Client: The site on RecU, a Holliday junction resolvase from Bacillales, features a phenylalanine on one of its strands. What would a minibinder need there?

The target: MATSEYQKQVGRGNRGMALESKIDHTNSLYALKNIALVNKRATPVKVTRSKGTKVISGFFEAKSTVDYDGTYKGRSVAFEAKSLKGKSFPLSMIADHQFRYLYNAQDHGAKAFLIVEFRDTDETFLTPFSVIEYYQRRAEKGGRKSIPLEDFSIHGFWVDRGRGVQMDYLAQLDRWIDKEG

The starting binder: MVEGYRTLREEIRVRDLGDGTELLTLDLELEISPDDDMLDLVQLVYDALLDYMGLMRSDVIGGGFHAERDPERNTARLIIDVRYPAYARERQ

Predicted structure:
């Protein structure tokens, strides 16, 4: 047998507020407070079969972009959110289309990054896409295929509460921009 | 699992596909309003399922749905399949 199959009944895990929910809430407050306009793109749905108003079938289309984009202080931003347990971020968590989009966005002058949450330590980092590129290149030359948590502390920006929001990731974008400057 | 809807039946299964990915299947029956749009309902349930399972949209490799309503009973049955890398869920 070439594959192993098993089934189990699963329920909601012992998990706090999902990272996407925290970002969505923060983005709503950014808009309300006139800080930024950052939106989450809807997942495209393709209906392939229908029978009147009673039956629909179809699939969820793969995106050609990333989940979040927006405008902040006259700059375009584009990013993905990733959440994991453990202390090592596998590079394979970044889909090829996400990598290509973030690469192209960065090449056109956008601030491209990842928001990465390590649930075991409850730490969240804004991580410039250029950092991801660095580790990808090392992996392609035979290096490790993951980024350890401590490297996010060194190369990323730890996200804290601020400006009336629980997760002020744009404050860390400001720090990133200042350090480039 | 779906805010604002009464769940009549809910079954969630996870199957290891043997290639480093898993298949999550939801079989859900809800009481619905006659005014509910089926495509909107599919979107709502899909997002709720991912949140419930701790999966990011970016984890999803592919997925499909089938939804069928019974206007006489004001119910809908939704079957949603989601494929994702196994590491995405084991990080719960």
């Amino acid at each position: 047998m070439a594959t192993s199959e098993y089934q189990k009944q699963v329920g909601r895990g012992n998990r706090g507020m999902a990272l996407e929910s925290k970002i969505d809430h923060t983005n709503s407050l950014y808009a309300l407070k006139n800080i930024a306009l950052v939106n989450k793109r809807a997942t495209p749905v393709k209906v392939t079969r229908s029978k009147g108003t009673k039956v629909i079938s179809g699939f969820f289309e793969a995106k050609s972009t990333v989940d979040y984009d927006g405008t902040y202080k006259g700059r375009s931003v584009a990013f993905e959110a990733k959440s994991l347990k453990g202390k090592s971020f596998p590079l394979s968590m970044i889909a090829d289309h996400q990598f290509r989009y973030l690469y192209n966005a960065q090449d056109h002058g956008a601030k491209a990054f990842l928001i990465v949450e390590f649930r075991d330590t409850d730490e969240t980092f804004l991580t410039p896409f250029s950092v991801i590129e660095y580790y990808q290149r090392r992996a392609e030359k035979g290096g490790r295929k993951s980024i350890p948590l401590e490297d996010f502390s060194i190369h990323g920006f730890w996200v804290d509460r601020g400006r009336g929001v629980q997760m002020d990731y744009l404050a860390q974008l400001d720090r990133w921009i200042d350090k480039e400057g | 699992m779906v805010e604002g809807y009464r769940t009549l039946r809910e079954e969630i299964r996870v199957r290891d596909l043997g290639d480093g990915t898993e298949l999550l299947t939801l079989d859900l029956e809800l009481e619905i309003s006659p005014d509910d749009d089926m495509l909107d309902l599919v979107q709502l349930v899909y997002d709720a399922l991912l949140d419930y399972m701790g999966l990011m949209r970016s984890d999803v490799i592919g997925g499909g749905f089938h939804a069928e309503r019974d206007p006489e009973r004001n119910t809908a049955r939704l079957i949603i399949d989601v494929r994702y890398p196994a590491y995405a869920r084991e990080r719960q």

Consultant: Every structure and outcome here is computed, with nothing measured. Initially, the binder's third strand pairs with the target's Lys54 to Phe60, while its helix covers the target's Val45, Val47 and Phe60. All mutations are in the binder.

Client: What about histidine in place of helical Gln43, with glutamate in place of loop residue Arg89?

Consultant: The prediction is level with the start, which remains the current lead. His43 loses a hydrogen bond to the target's Thr43 backbone, while Glu89 trades repulsion near target Lys8 for a salt bridge with target Arg15. These may cancel.

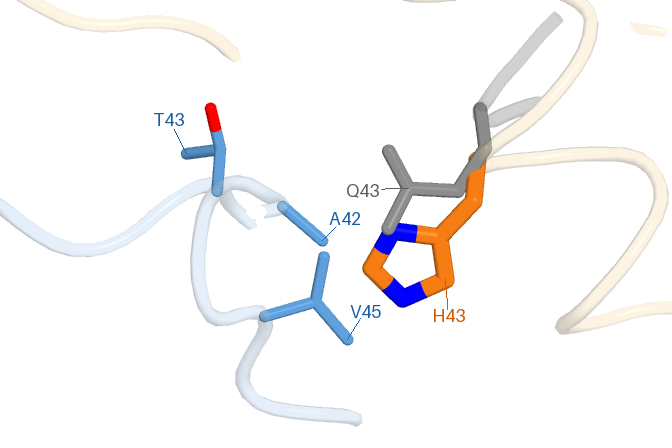
Histidine in place of Gln43 near target Thr43 and Val45, with old side chains gray, new ones orange and target residues blue. In every panel, a dashed line is a polar contact in that particular model; the text follows the consensus of the predictions, so the two can differ.

Client: And serine in place of Met56, with alanine in place of Arg57, both in a loop?

Consultant: That comes out ahead in the prediction and becomes the current lead. Ser56 hydrogen-bonds to target Glu20, where methionine merely rested. Ala57 removes a positive charge beside target Lys40 and Lys63, and binder Ser58 gains bonds to target Asp67. Smaller residues may seat the loop better.

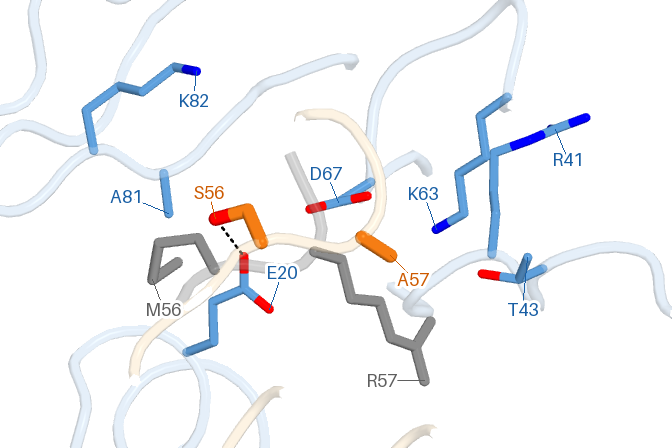
Serine in place of Met56 and alanine in place of Arg57, near target Glu20, Lys63 and Asp67.

Client: On the first strand, leucine in place of Glu11 and phenylalanine in place of Arg15?

Consultant: Expect a much weaker binder. Neither newcomer holds a steady contact, the arginine's salt bridge with target Glu5 disappears, and the binder shifts. Phenylalanine cannot replace that charge pairing, which may explain the drop.

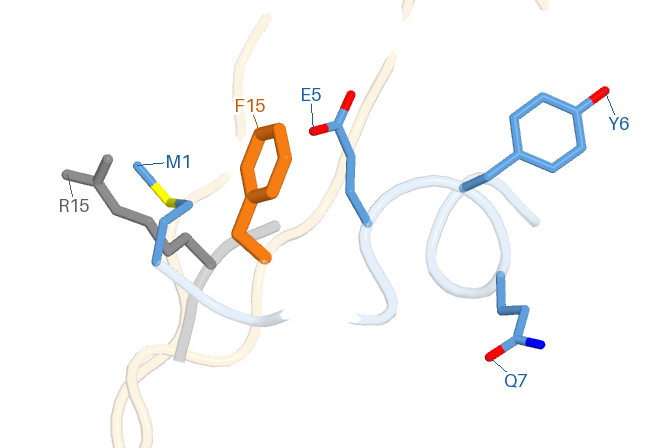
Phenylalanine in place of Arg15, near target Glu5 and Gln7.

Client: Methionine in place of helical Leu39, and lysine in place of Arg91 in the tail?

Consultant: The prediction hardly moves. Met39 keeps the target's Val45 and Val47 but loses Ile56. Lys91 retains a backbone bond to target Arg119 while shedding the arginine's other contacts, which appear dispensable.

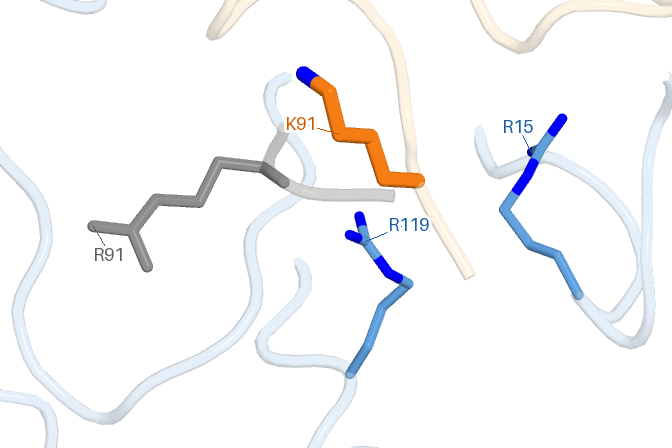
Lysine in place of Arg91 near target Arg15 and Arg119, with the old binder overlaid on the new pose.

Client: Tryptophan in place of third-strand Phe65, with phenylalanine in place of loop residue Tyr87?

Consultant: This trial comes out behind in the prediction. Trp65 reaches further, to target Lys46 and Val47, and Phe87 adds target Ser92. But binder Leu39 and Val42 lose the target's Ile56 and Phe60 respectively, so the larger ring may crowd its neighbors.

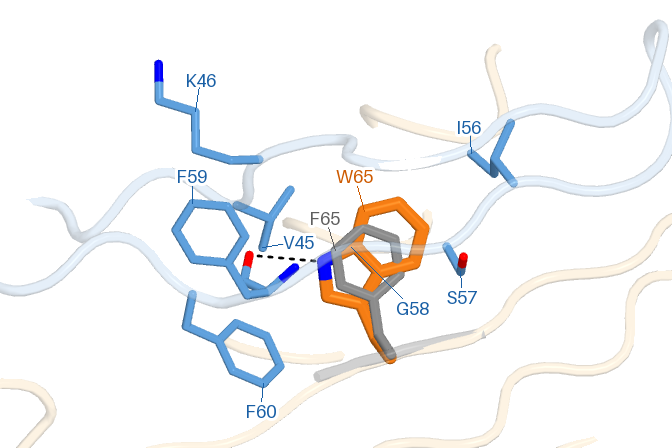
Tryptophan in place of Phe65, beside target Val45, Ile56 and Phe60.

Client: Glutamine in place of helical Met53, and tyrosine in place of Ser56?

Consultant: A weaker binder is expected. Gln53 only grazes target Val10, which methionine rested against. Tyr56 reaches target Ser83 but gives up the Glu20 hydrogen bond, and binder Ser58 loses target Asp67 and Glu80. Bulk probably displaces the loop.

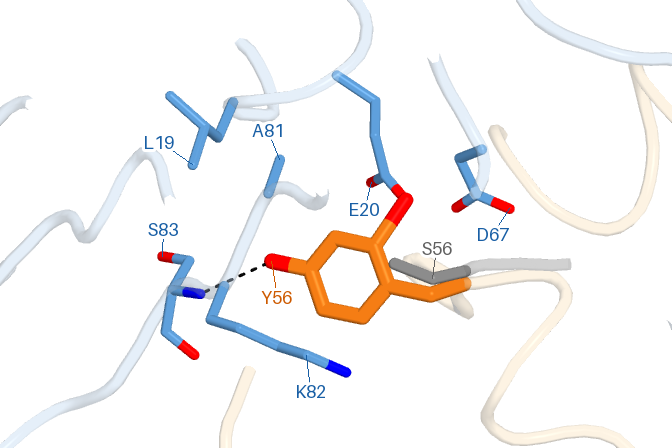
Tyrosine in place of Ser56, near target Glu20, Asp67 and Ser83.

Client: Tyrosine in place of helical Asp51, plus glutamine in place of third-strand Arg69?

Consultant: The prediction puts it behind. Tyr51 still bonds to target Ser21 but loses the backbone bond to target Arg12, whose positive charge may suit aspartate better. Gln69 preserves the contacts with target Lys54.

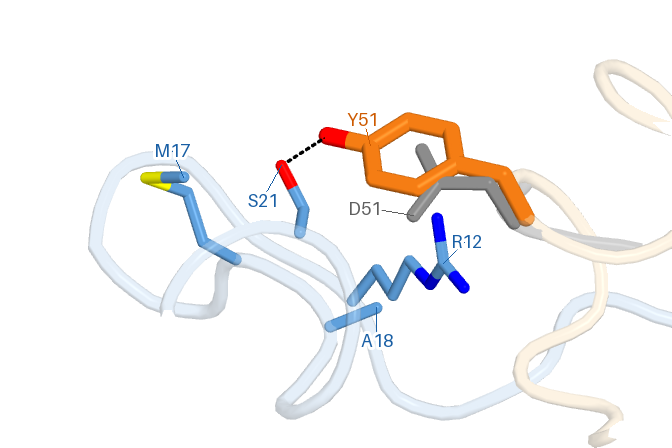
Tyrosine in place of Asp51, near target Arg12 and Ser21.

Client: Tryptophan in place of third-strand Gly63, with alanine in place of terminal Gln92?

Consultant: It falls far behind in the prediction, with no reliable placement on the target. Gly63 pairs backbones with target Phe60, possibly leaving no room for a large ring. Alanine also cannot supply Gln92's side-chain bond to target Arg15, so the cause is uncertain.

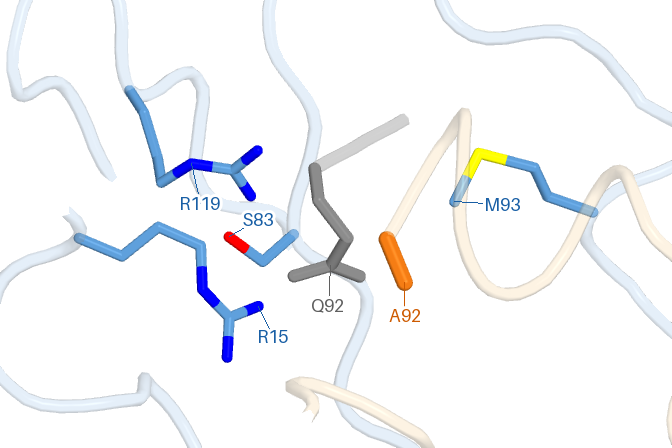
Alanine in place of Gln92, overlaid on the earlier pose near target Arg15 and Arg119.

Client: In the loop, histidine in place of Ala57 and arginine in place of Ser58?

Consultant: A far weaker binder is predicted, without a trustworthy pose. In the current lead, Ala57 lies against target Lys63, and Ser58 bonds to target Asp67, Glu80, His97 and Gln98. Larger residues plausibly cannot fit, even with acids nearby to attract arginine.

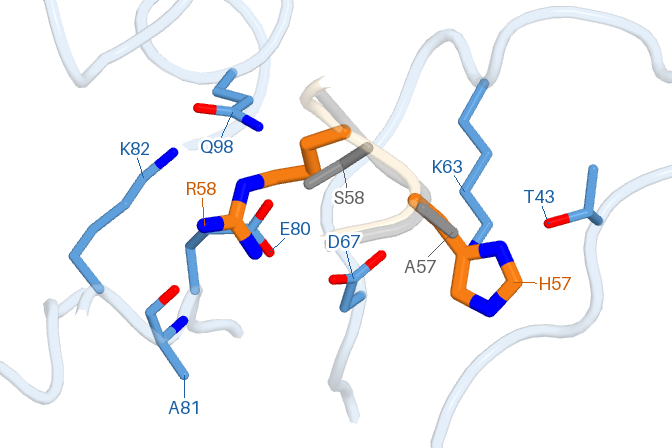
Histidine in place of Ala57 and arginine in place of Ser58, overlaid on the earlier pose near target Lys63, Asp67 and Glu80.

Client: Phenylalanine in place of both helical Met38 and Tyr52, with valine in place of Phe65?

Consultant: Together they come out behind in the prediction. Phe38 extends from target Ile56 to Lys54 and Val55, but Phe52 loses its bonds to target Arg12 and Arg15. Val65 keeps the strand pairing yet no longer reaches target Val45 or Ile56, perhaps underfilling that hydrophobic patch.

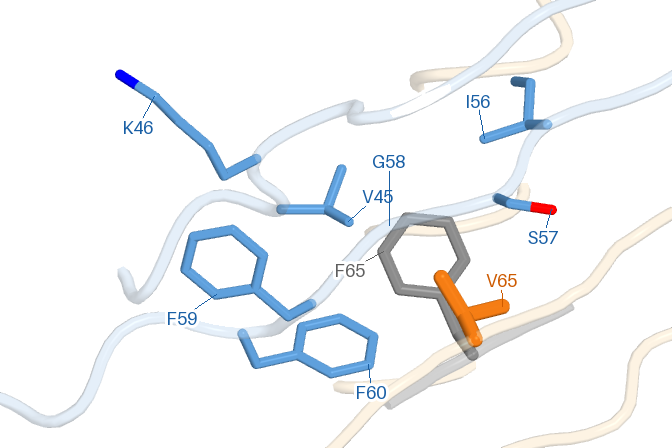
Valine in place of Phe65, near target Val45, Ile56 and Phe60.

Client: Methionine in place of first-strand Arg13, and asparagine in place of Ser58?

Consultant: The expected result is a much weaker binder. Met13 keeps target Gln7 but loses Lys8. Asn58 still bonds to target Asp67 and Glu80, but its backbone bonds vanish, suggesting that even modest growth unsettles the loop.

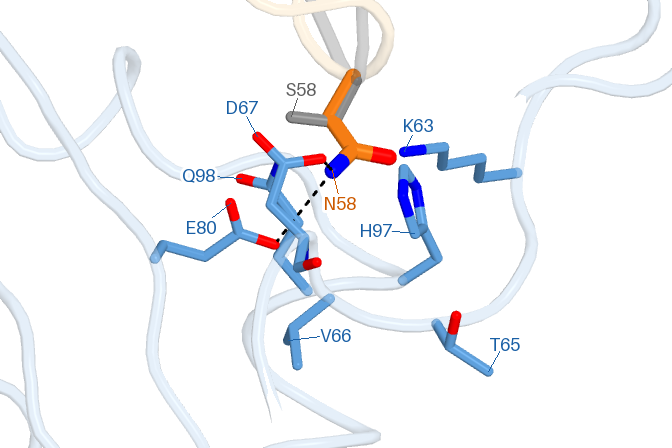
Asparagine in place of Ser58, near target Asp67, Glu80, His97 and Gln98.

Client: Leucine in place of Arg13, with phenylalanine in place of Gln43?

Consultant: That trails in the prediction. Leu13 moves from target Gln7 and Lys8 to Tyr6. Phe43 settles against target Val45, which glutamine only brushed, while binder Leu39 loses Val45 and Val47. The ring may displace useful packing.

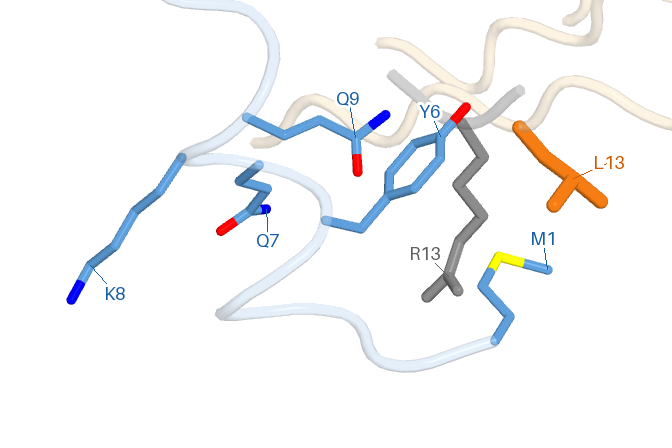
Leucine in place of Arg13, near target Tyr6, Gln7 and Lys8.

Client: Glutamate in place of Leu39, and tryptophan in place of Arg91?

Consultant: This is expected to be a stronger binder and becomes the current lead. Glu39 still touches target Val45 and Val47, though not Ile56, and binder Gln43 bonds to the target's Thr43 and Val45 backbone. Trp91 leaves the region around target Met93 and Arg119 for Val10 and Gly11. Either mutation could be responsible.

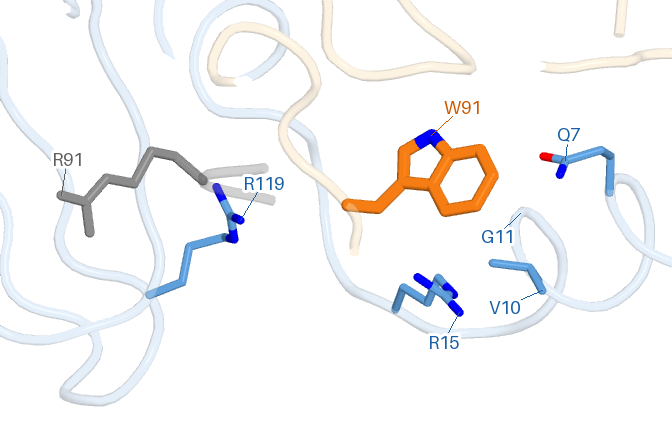
Tryptophan in place of Arg91 near target Val10 and Gly11, with the old binder overlaid on the new pose.

Client: Glutamate in place of both Tyr52 and Met53 on the helix?

Consultant: The prediction is about even, so the current lead stays. Both glutamates form salt bridges with target Arg12, and previously idle position 53 also pairs with target Arg15. Losing tyrosine's hold on target Gly11, or the cost of stripping water from charges, may offset this.

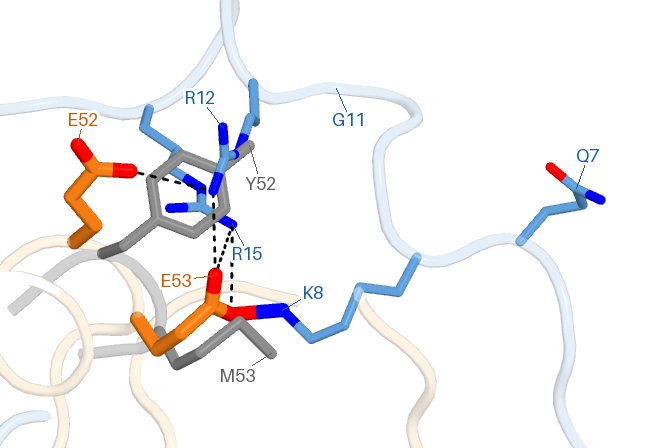
Glutamate in place of Tyr52 and Met53, near target Gly11, Arg12 and Arg15.

Client: Glutamine in place of first-strand Glu10, glutamate in place of third-strand Gly64, and methionine in place of Tyr87?

Consultant: They come out ahead in the prediction and are kept. Gln10 has no steady contact, Glu64 only skims the target strand, and Met87 retains target Met93 while losing Ser92. Binder Asp51 regains a backbone bond to target Arg12, but the contacts don't really explain the gain.

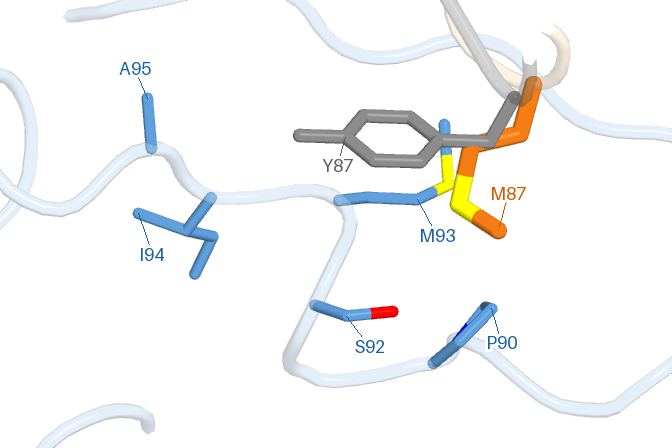
Methionine in place of Tyr87, near target Ser92 and Met93.

Client: Which design is best overall?

Consultant: That one, predicted to be far stronger than the start, with a confidently modelled interface. It carries Gln10, Glu39, Ser56, Ala57, Glu64, Met87 and Trp91.

Its sequence: MVEGYRTLRQEIRVRDLGDGTELLTLDLELEISPDDDMEDLVQLVYDALLDYMGLSASDVIGGEFHAERDPERNTARLIIDVRYPAMAREWQ

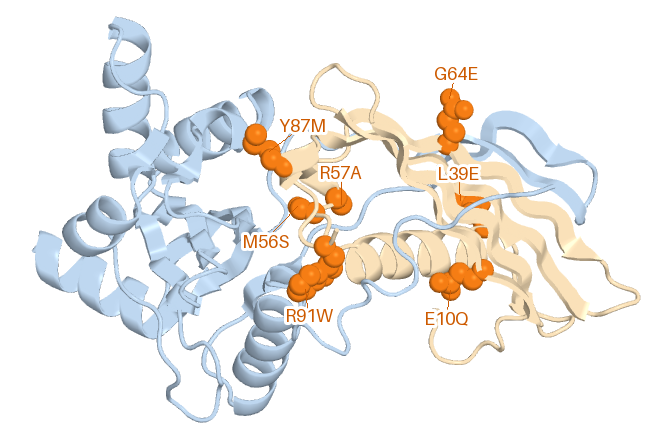
The final complex, with the target pale blue, the binder pale orange and side chains that differ from the start as orange spheres.

Client: So what does this target want?

Consultant: Since mutations came in groups, individual preferences are inferences. The predictions favor backbone pairing along target Lys54 to Phe60, with binder Gly63 left small and Phe65 covering target Val45, Ile56 and Phe60, supported by binder Val42 and Tyr46. They favor a compact loop of Ser56, Ala57 and Ser58, its serines bonding to the target's acidic Glu20, Asp67 and Glu80, and binder Asp51 facing target Arg12. They disfavor bulk at binder positions 56 to 58 or 63, tryptophan or valine at 65, and hydrophobic replacements for binder Arg13 and Arg15. Extra salt bridges alone promise no predicted gain.